Nanobody variants against a phage related protein from Anoxybacillus

Target, the Anoxybacillus phage related protein or possibly one domain of it: MQIGEKQIGLKATPLALLYYKQAFNSDLIGDMMKMQSLADDPSTFDSVLLLQIAWAMAKAHEGVGKPFPDFTTWVAELDSFDFSDTTVMGAIMDEATDGFFRRSGRNGGNTK

Starting nanobody (VHH), numbered sequentially along the chain: EVQLVESGGGLVQPGGSLRLSCAASGFVFFLFKMSWVRQAPGKGLEWIGRIKNAGGTIYNPSLESLVTISRDNSKNTLYLQMNSLRAEDTATYYCARYSILSPDPPFGMDYWGQGTTVTVSS

Predicted complex (target, then binder):
């Protein structure tokens, strides 16, 4: 996906869960579950959380053994990113929810 | 507080087109998948389709050729474009929000608007 001027791949895999835990000392799935209540009060919403989830998925996309910047360095490379651009933030969320919470076939509902 | 307000309903002639809007407030709109559902007089709810956070859609197969769902995340607004309307498309049209953790139709919708009524009649 395009974030700022960069093409960034995102993968919602178990590897992303591991990278998130290692970098932020927190559980990615648990933090996504908290996001529901944070999103119902926009004054409490933490957009950095969404960037942390995106970073973990981006690192997982590159794969094991590949050099990848730490979170701060990665975010600094997004200098041109428009945080008011909710399309990109929505795409990050789509990848995370589709990958971590989707049930195969039955949850999709639209294919026989 | 979470609010969804539909608008754009009214009387339209058979064969006509209509665009419905749903104004969202009180929550972070771009984090949520959204849906349109309709209810014809005396009938049950009929799911129309679902749109993902960045705009990817799926539709009820029986309606797919007649409807287009879109969203503008910067305006907190969901849209339903309907074309080639028929008398059987007369219904109250609702927008609905999915919870973040329940992305699949037709279940998992946690907030609904009050609806807007579309009447297709000559």
């Amino acid at each position: 996906m395009q974030i700022g001027e960069k093409q960034i791949g995102l993968k919602a895999t178990p590897l992303a869960l591991l990278y998130y835990k290692q970098a932020f000392n927190s559980d990615l799935i648990g933090d996504m579950m908290k996001m529901q209540s944070l999103a119902d009060d926009p004054s409490t919403f933490d957009s950095v959380l969404l960037l942390q989830i995106a970073w973990a998925m981006a690192k997982a996309h590159e794969g094991v053994g590949k050099p990848f910047p730490d979170f701060t360095t990665w975010v600094a490379e997004l200098d041109s990113f428009d945080f008011s651009d909710t399309t990109v933030m929505g795409a990050i969320m789509d990848e995370a929810t589709d990958g971590f919470f989707r049930r195969s076939g039955r949850n999709g509902g639209n294919t026989k | 507080e979470v609010q969804l307000v539909e608008s754009g309903g009214g009387l339209v002639q058979p064969g006509g087109s209509l665009r419905l809007s749903c104004a969202a407030s009180g929550f972070v709109f771009f984090l949520f998948k959204m849906s349109w559902v309709r209810q014809a007089p005396g009938k049950g709810l009929e799911w129309i389709g679902r749109i993902k956070n960045a705009g990817g859609t799926i539709y009820n197969p029986s309606l797919e050729s007649l409807v287009t769902i879109s969203r503008d995340n910067s305006k907190n607004t969901l849209y339903l474009q309907m074309n080639s309307l028929r008398a059987e498309d007369t219904a109250t049209y609702y927008c609905a929000r999915y919870s973040i953790l329940s992305p699949d139709p037709p279940f998992g919708m946690d907030y609904w608007g009050q609806g807007t009524t579309v009447t297709v009649s000559s």

All structures and binding effects described here are predicted by computation, and none has been measured.

1. The double mutation K52Y/A54E, in the nanobody's CDR2, lowers computed binding. Y52 still lies against target D94 but lacks the salt bridge that lysine makes to target D98. E54 keeps its backbone hydrogen bond to D94 while bringing a negative charge close to that aspartate. Either change could suit this acidic patch poorly, despite new hydrogen bonds from binder N53. The starting design remains the current lead.

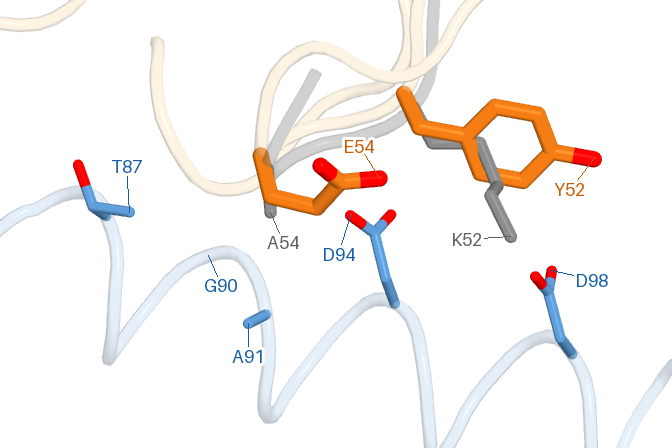
K52Y/A54E, with old side chains in gray, new ones in orange, and target residues, including A91, D94 and D98, in blue. Each close-up shows one of several predicted models, with close polar atoms joined by dashes; the text counts only contacts that most of the models share.

2. With I58V in CDR2, computed binding is essentially unchanged. Isoleucine touches target N110, near the end of the chain, whereas the shorter valine finds no lasting partner. That contact appears dispensable, and the mutation is not kept.

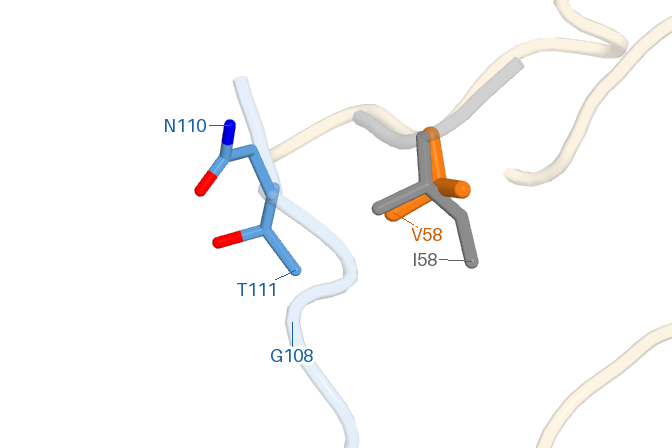
I58V beside target G108, N110 and T111.

3. G26A, in CDR1, is expected to leave affinity much as it is. Both residues only graze target D40 and P42, so the added methyl group has little to act on. The current lead retains glycine.

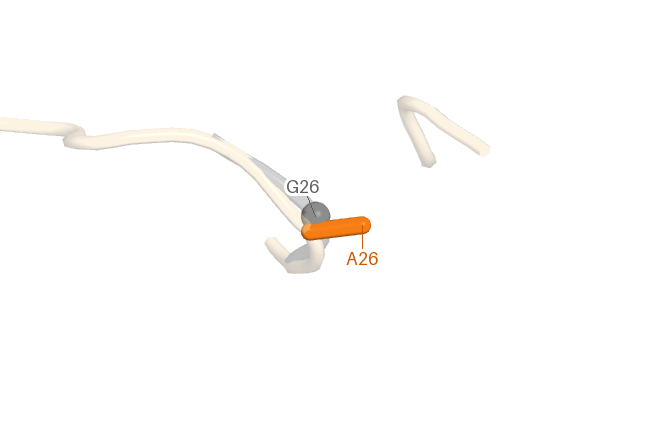
G26A, with no target residue near enough to be drawn.

4. N53A, in CDR2, gives a better predicted binder. Asparagine rests against G90, M93 and D94 on a target helix; alanine keeps the G90 contact and the backbone hydrogen bond to D94. Binder L31 also loses touch with target M35, so added contacts cannot explain the gain. A small nonpolar group may simply fit better over the glycine. This variant becomes the current lead.

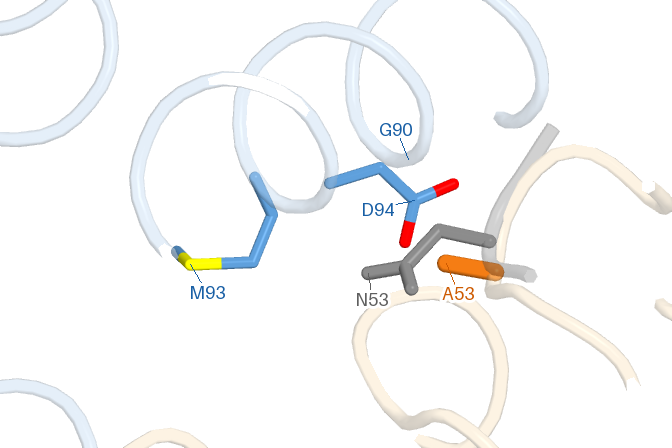
N53A with target G90, M93 and D94.

5. The CDR1 pair G26L/L31E is expected to reduce affinity. Position 26 stays at the margin of the interface, while E31 takes over leucine's contacts with target F45 and M93. Placing a carboxylate among these nonpolar side chains is the likelier cost, although the mutations are not tested separately. Neither is carried forward.

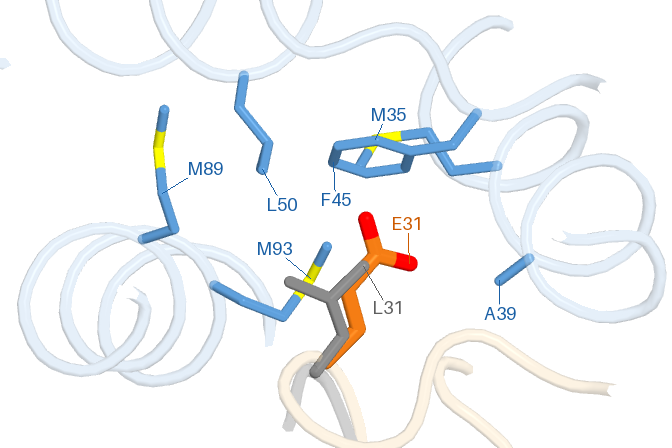
L31E among target residues including M35, F45 and M93.

6. When F27L in CDR1 and S99M in CDR3 are combined as F27L/S99M, computed binding goes down. Position 27 brushes target A39 and P42 before and after, losing a faint contact with D40, and position 99 only skims target Q36. Binder L31 and L101 even gain contacts with target methionines. The contacts do not explain the decline, and the current lead stands.

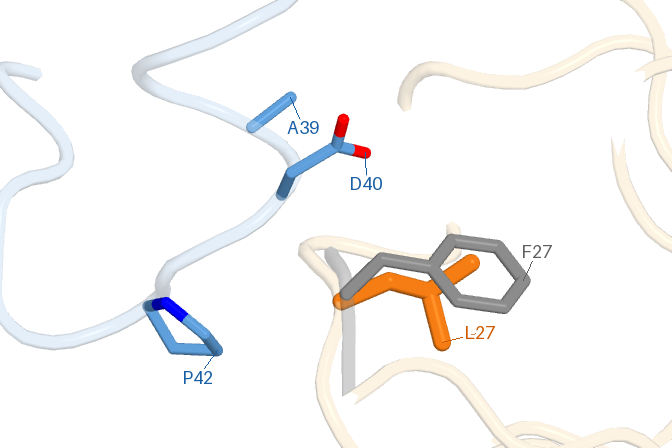
F27L near target A39, D40 and P42.

7. F27H makes no appreciable difference to predicted affinity. Histidine settles against target D40, which phenylalanine only brushes, along with A39 and P42. The closer approach brings no evident benefit, so F27 stays.

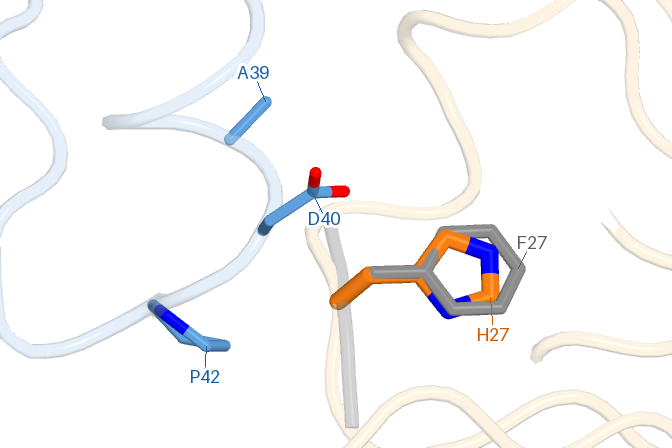
F27H alongside target A39, D40 and P42.

8. The CDR1 variant F32G is a poorer predicted binder. The phenylalanine ring lies against target A39, and glycine makes no persistent contact in its place. Lost packing is a plausible cause, and glycine may also loosen a loop that carries several interface residues. F32 is retained.

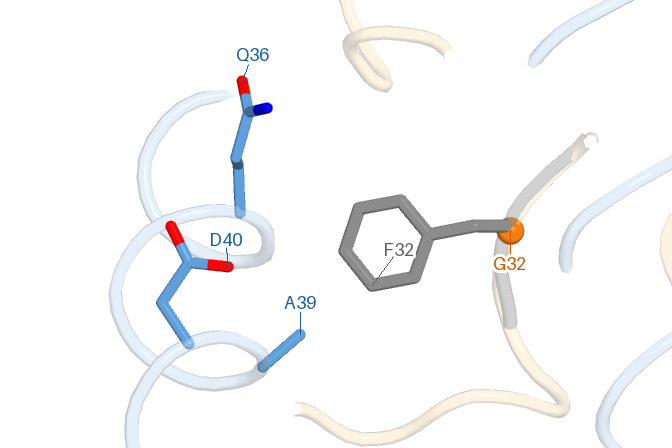
F32G with target Q36, A39 and D40.

9. With K33R/I58L, spanning CDR1 and CDR2, computed binding goes up. K33 forms salt bridges with target D94 and D98 and a hydrogen bond to T97. Arginine preserves the bridges, rests against T97 instead, and adds a hydrogen bond to the D94 backbone, as its broad guanidinium group is well shaped to do. L58 gives up isoleucine's contact with target G109. Arginine thus seems the likelier contributor, but no variant isolates it. Both mutations enter the current lead.

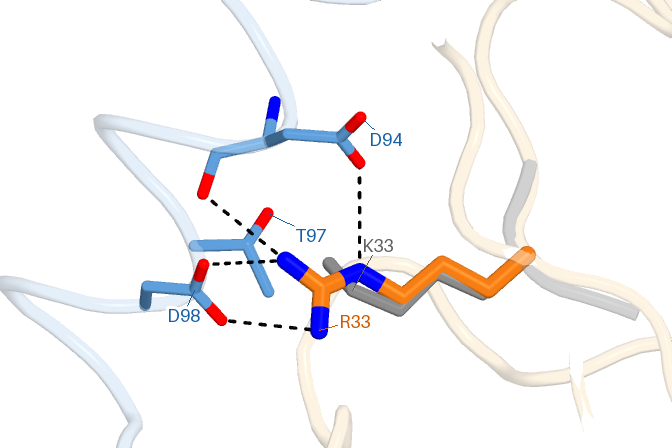
K33R with target D94, T97 and D98.

10. F27M leaves computed binding about level. Methionine, like phenylalanine, makes only glancing contact with target A39 and P42. Elsewhere, binder V2 meets target D40 and binder I100 meets target M35, to no clear effect. The mutation is set aside.

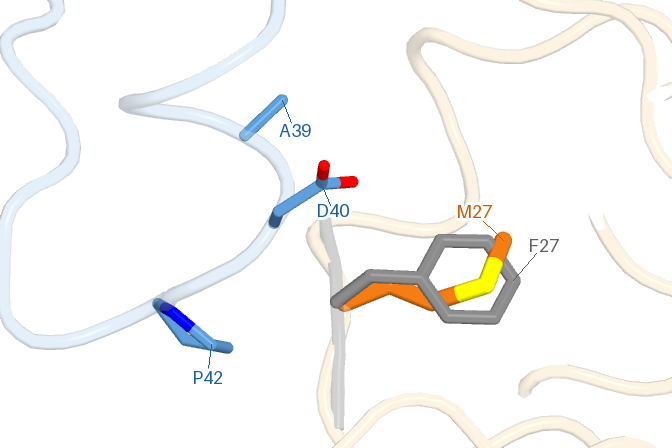
F27M next to target A39, D40 and P42.

11. Y98N, in CDR3, yields a comparable predicted binder. Neither tyrosine nor asparagine holds a steady contact with the target, which probably explains why losing the ring matters so little. The current lead is unchanged.

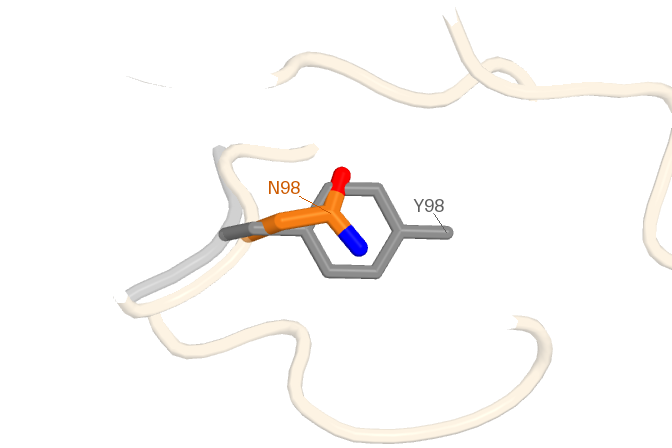
Y98N, with no target residue within drawing distance.

12. F27V is expected neither to enhance nor to reduce affinity. Valine skirts target A39, D40 and P42 just as phenylalanine does. Taken with histidine and methionine, this suggests a tolerant edge position, and points tentatively to S99M as the liability in variant 6. F27 again stays.

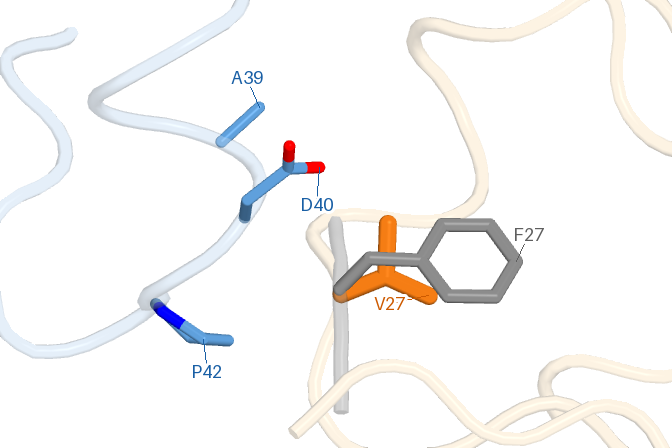
F27V beside target A39, D40 and P42.

13. Introducing F30Y/L31Y into CDR1 brings computed binding down. Y30 keeps phenylalanine's contacts with target T86 and M89, and Y31 reaches target M35 and L50 in addition to F45 and M93. Wider contact need not mean a better fit: this hydrophobic patch may accommodate a bulky ring or a hydroxyl poorly. That reading agrees with variant 5, though Y30 could share the blame. Both mutations are dropped.

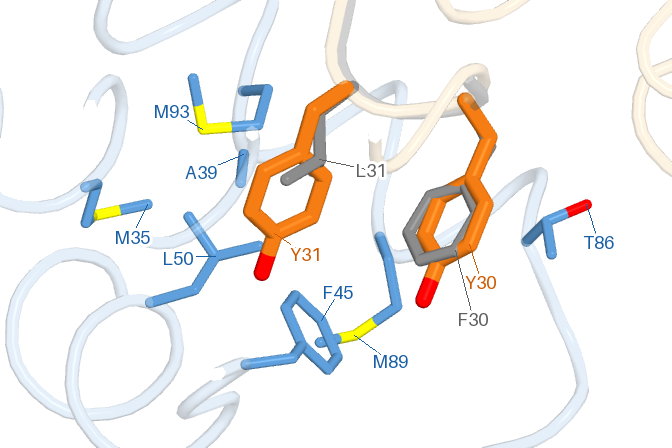
F30Y/L31Y among target residues including M35, F45, L50, T86, M89 and M93.

14. Under K52R, in CDR2, predicted affinity holds roughly steady. Arginine reproduces lysine's contact with target D94 and its salt bridge to D98. Set beside variant 1, this is consistent with positive charge mattering more than the group that carries it. The current lead keeps lysine.

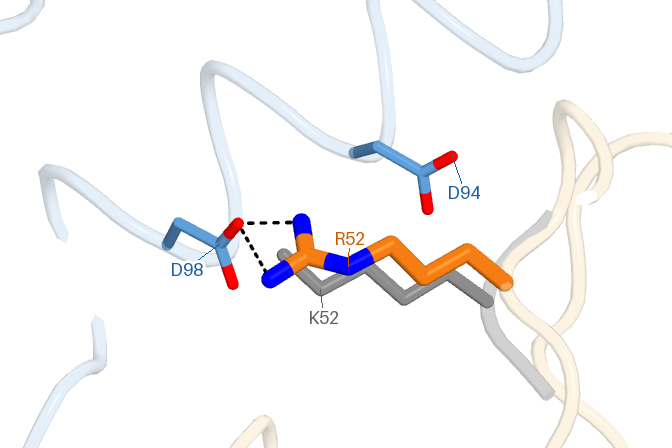
K52R with target D94 and D98.

15. P103S, in CDR3, is expected to enhance affinity. Proline sits against target T97 and F101; serine keeps the T97 contact and trades the other for a hydrogen bond to target D98. Nearby, binder I100 gains a backbone hydrogen bond to T97 and a contact with target M35, while binder L101 reaches target M32. Removing the rigid ring may let the loop seat more closely. Serine joins the current lead.

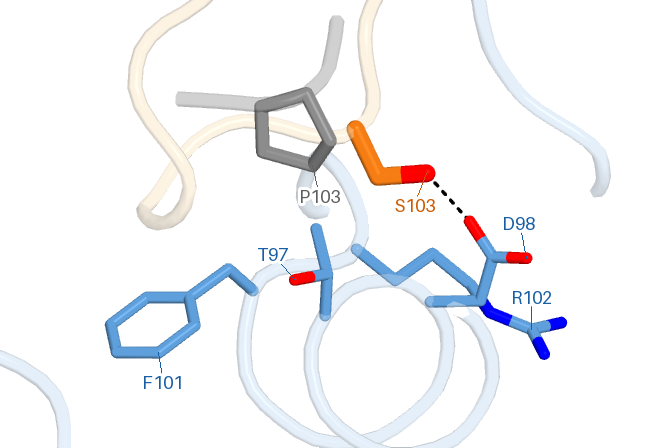
P103S with target T97, D98, F101 and R102.

16. The CDR3 mutation P106Y has little effect on computed binding. Neither residue engages the target steadily. Binder S103 exchanges its hydrogen bond to target D98 for one to the backbone of target F101, which suggests that the D98 bond is replaceable. The tyrosine is not adopted.

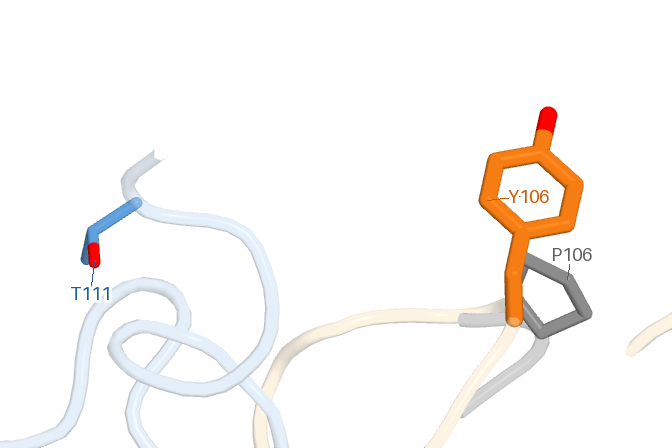
P106Y near target T111.

17. L101V, also in CDR3, produces a poorer predicted binder. Leucine spans target M32, M33 and F101, whereas valine no longer reaches M32. Binder S103 also loses its hold on target T97 and D98, and binder R33 its packing against target D94. The shorter, beta-branched side chain seems both to underfill the site and to unsettle its neighbors. Leucine is kept.

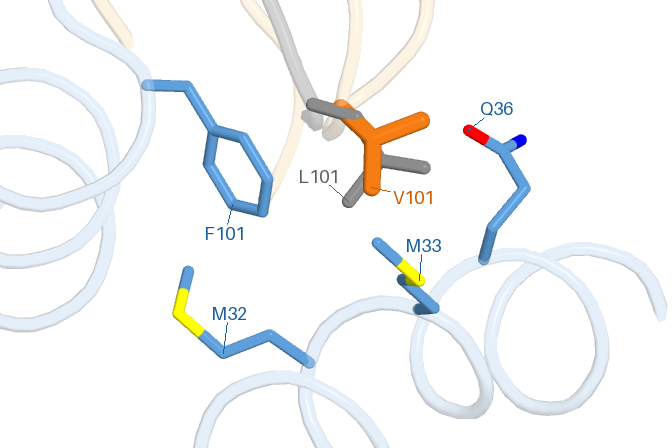
L101V with target M32, M33, Q36 and F101.

The best design overall is variant 15, which carries K33R/N53A/I58L/P103S and is a far better predicted binder than the starting nanobody.

Final sequence: EVQLVESGGGLVQPGGSLRLSCAASGFVFFLFRMSWVRQAPGKGLEWIGRIKAAGGTLYNPSLESLVTISRDNSKNTLYLQMNSLRAEDTATYYCARYSILSSDPPFGMDYWGQGTTVTVSS

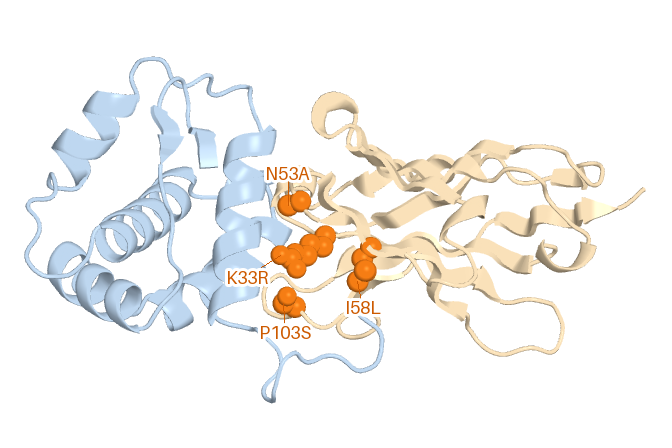
The final complex, with the target in pale blue, the binder in pale orange and the side chains of K33R/N53A/I58L/P103S as orange spheres.

The predictions favor a binder that matches both the acidic and the hydrophobic parts of this target. Along the helix bearing target D94 and D98, they favor positive charge, with arginine at binder position 33 and lysine or arginine at 52. Small residues suit the adjoining turn, where binder A53 and A54 lie over target G90 and A91 and hydrogen-bond to D94 through their backbone. Serine is preferred to proline at binder position 103. Binder R97 and D104 form further salt bridges to target D40 and R103, though no variant tests them.

Against the target's methionines and phenylalanines, the modelled interface relies on nonpolar side chains at binder V28, F30, L31, I100 and L101, with binder F32 covering target Q36 and A39. Single mutations argue against stripping the ring from position 32 or shortening the leucine at 101. Paired mutations argue, less firmly, against charged or hydroxyl-bearing residues at 31, tyrosine at 30, loss of the charge at 52, an acid at 54 and methionine at 99. The single changes tried at binder positions 26, 27, 58, 98 and 106 offer no clear predicted gain.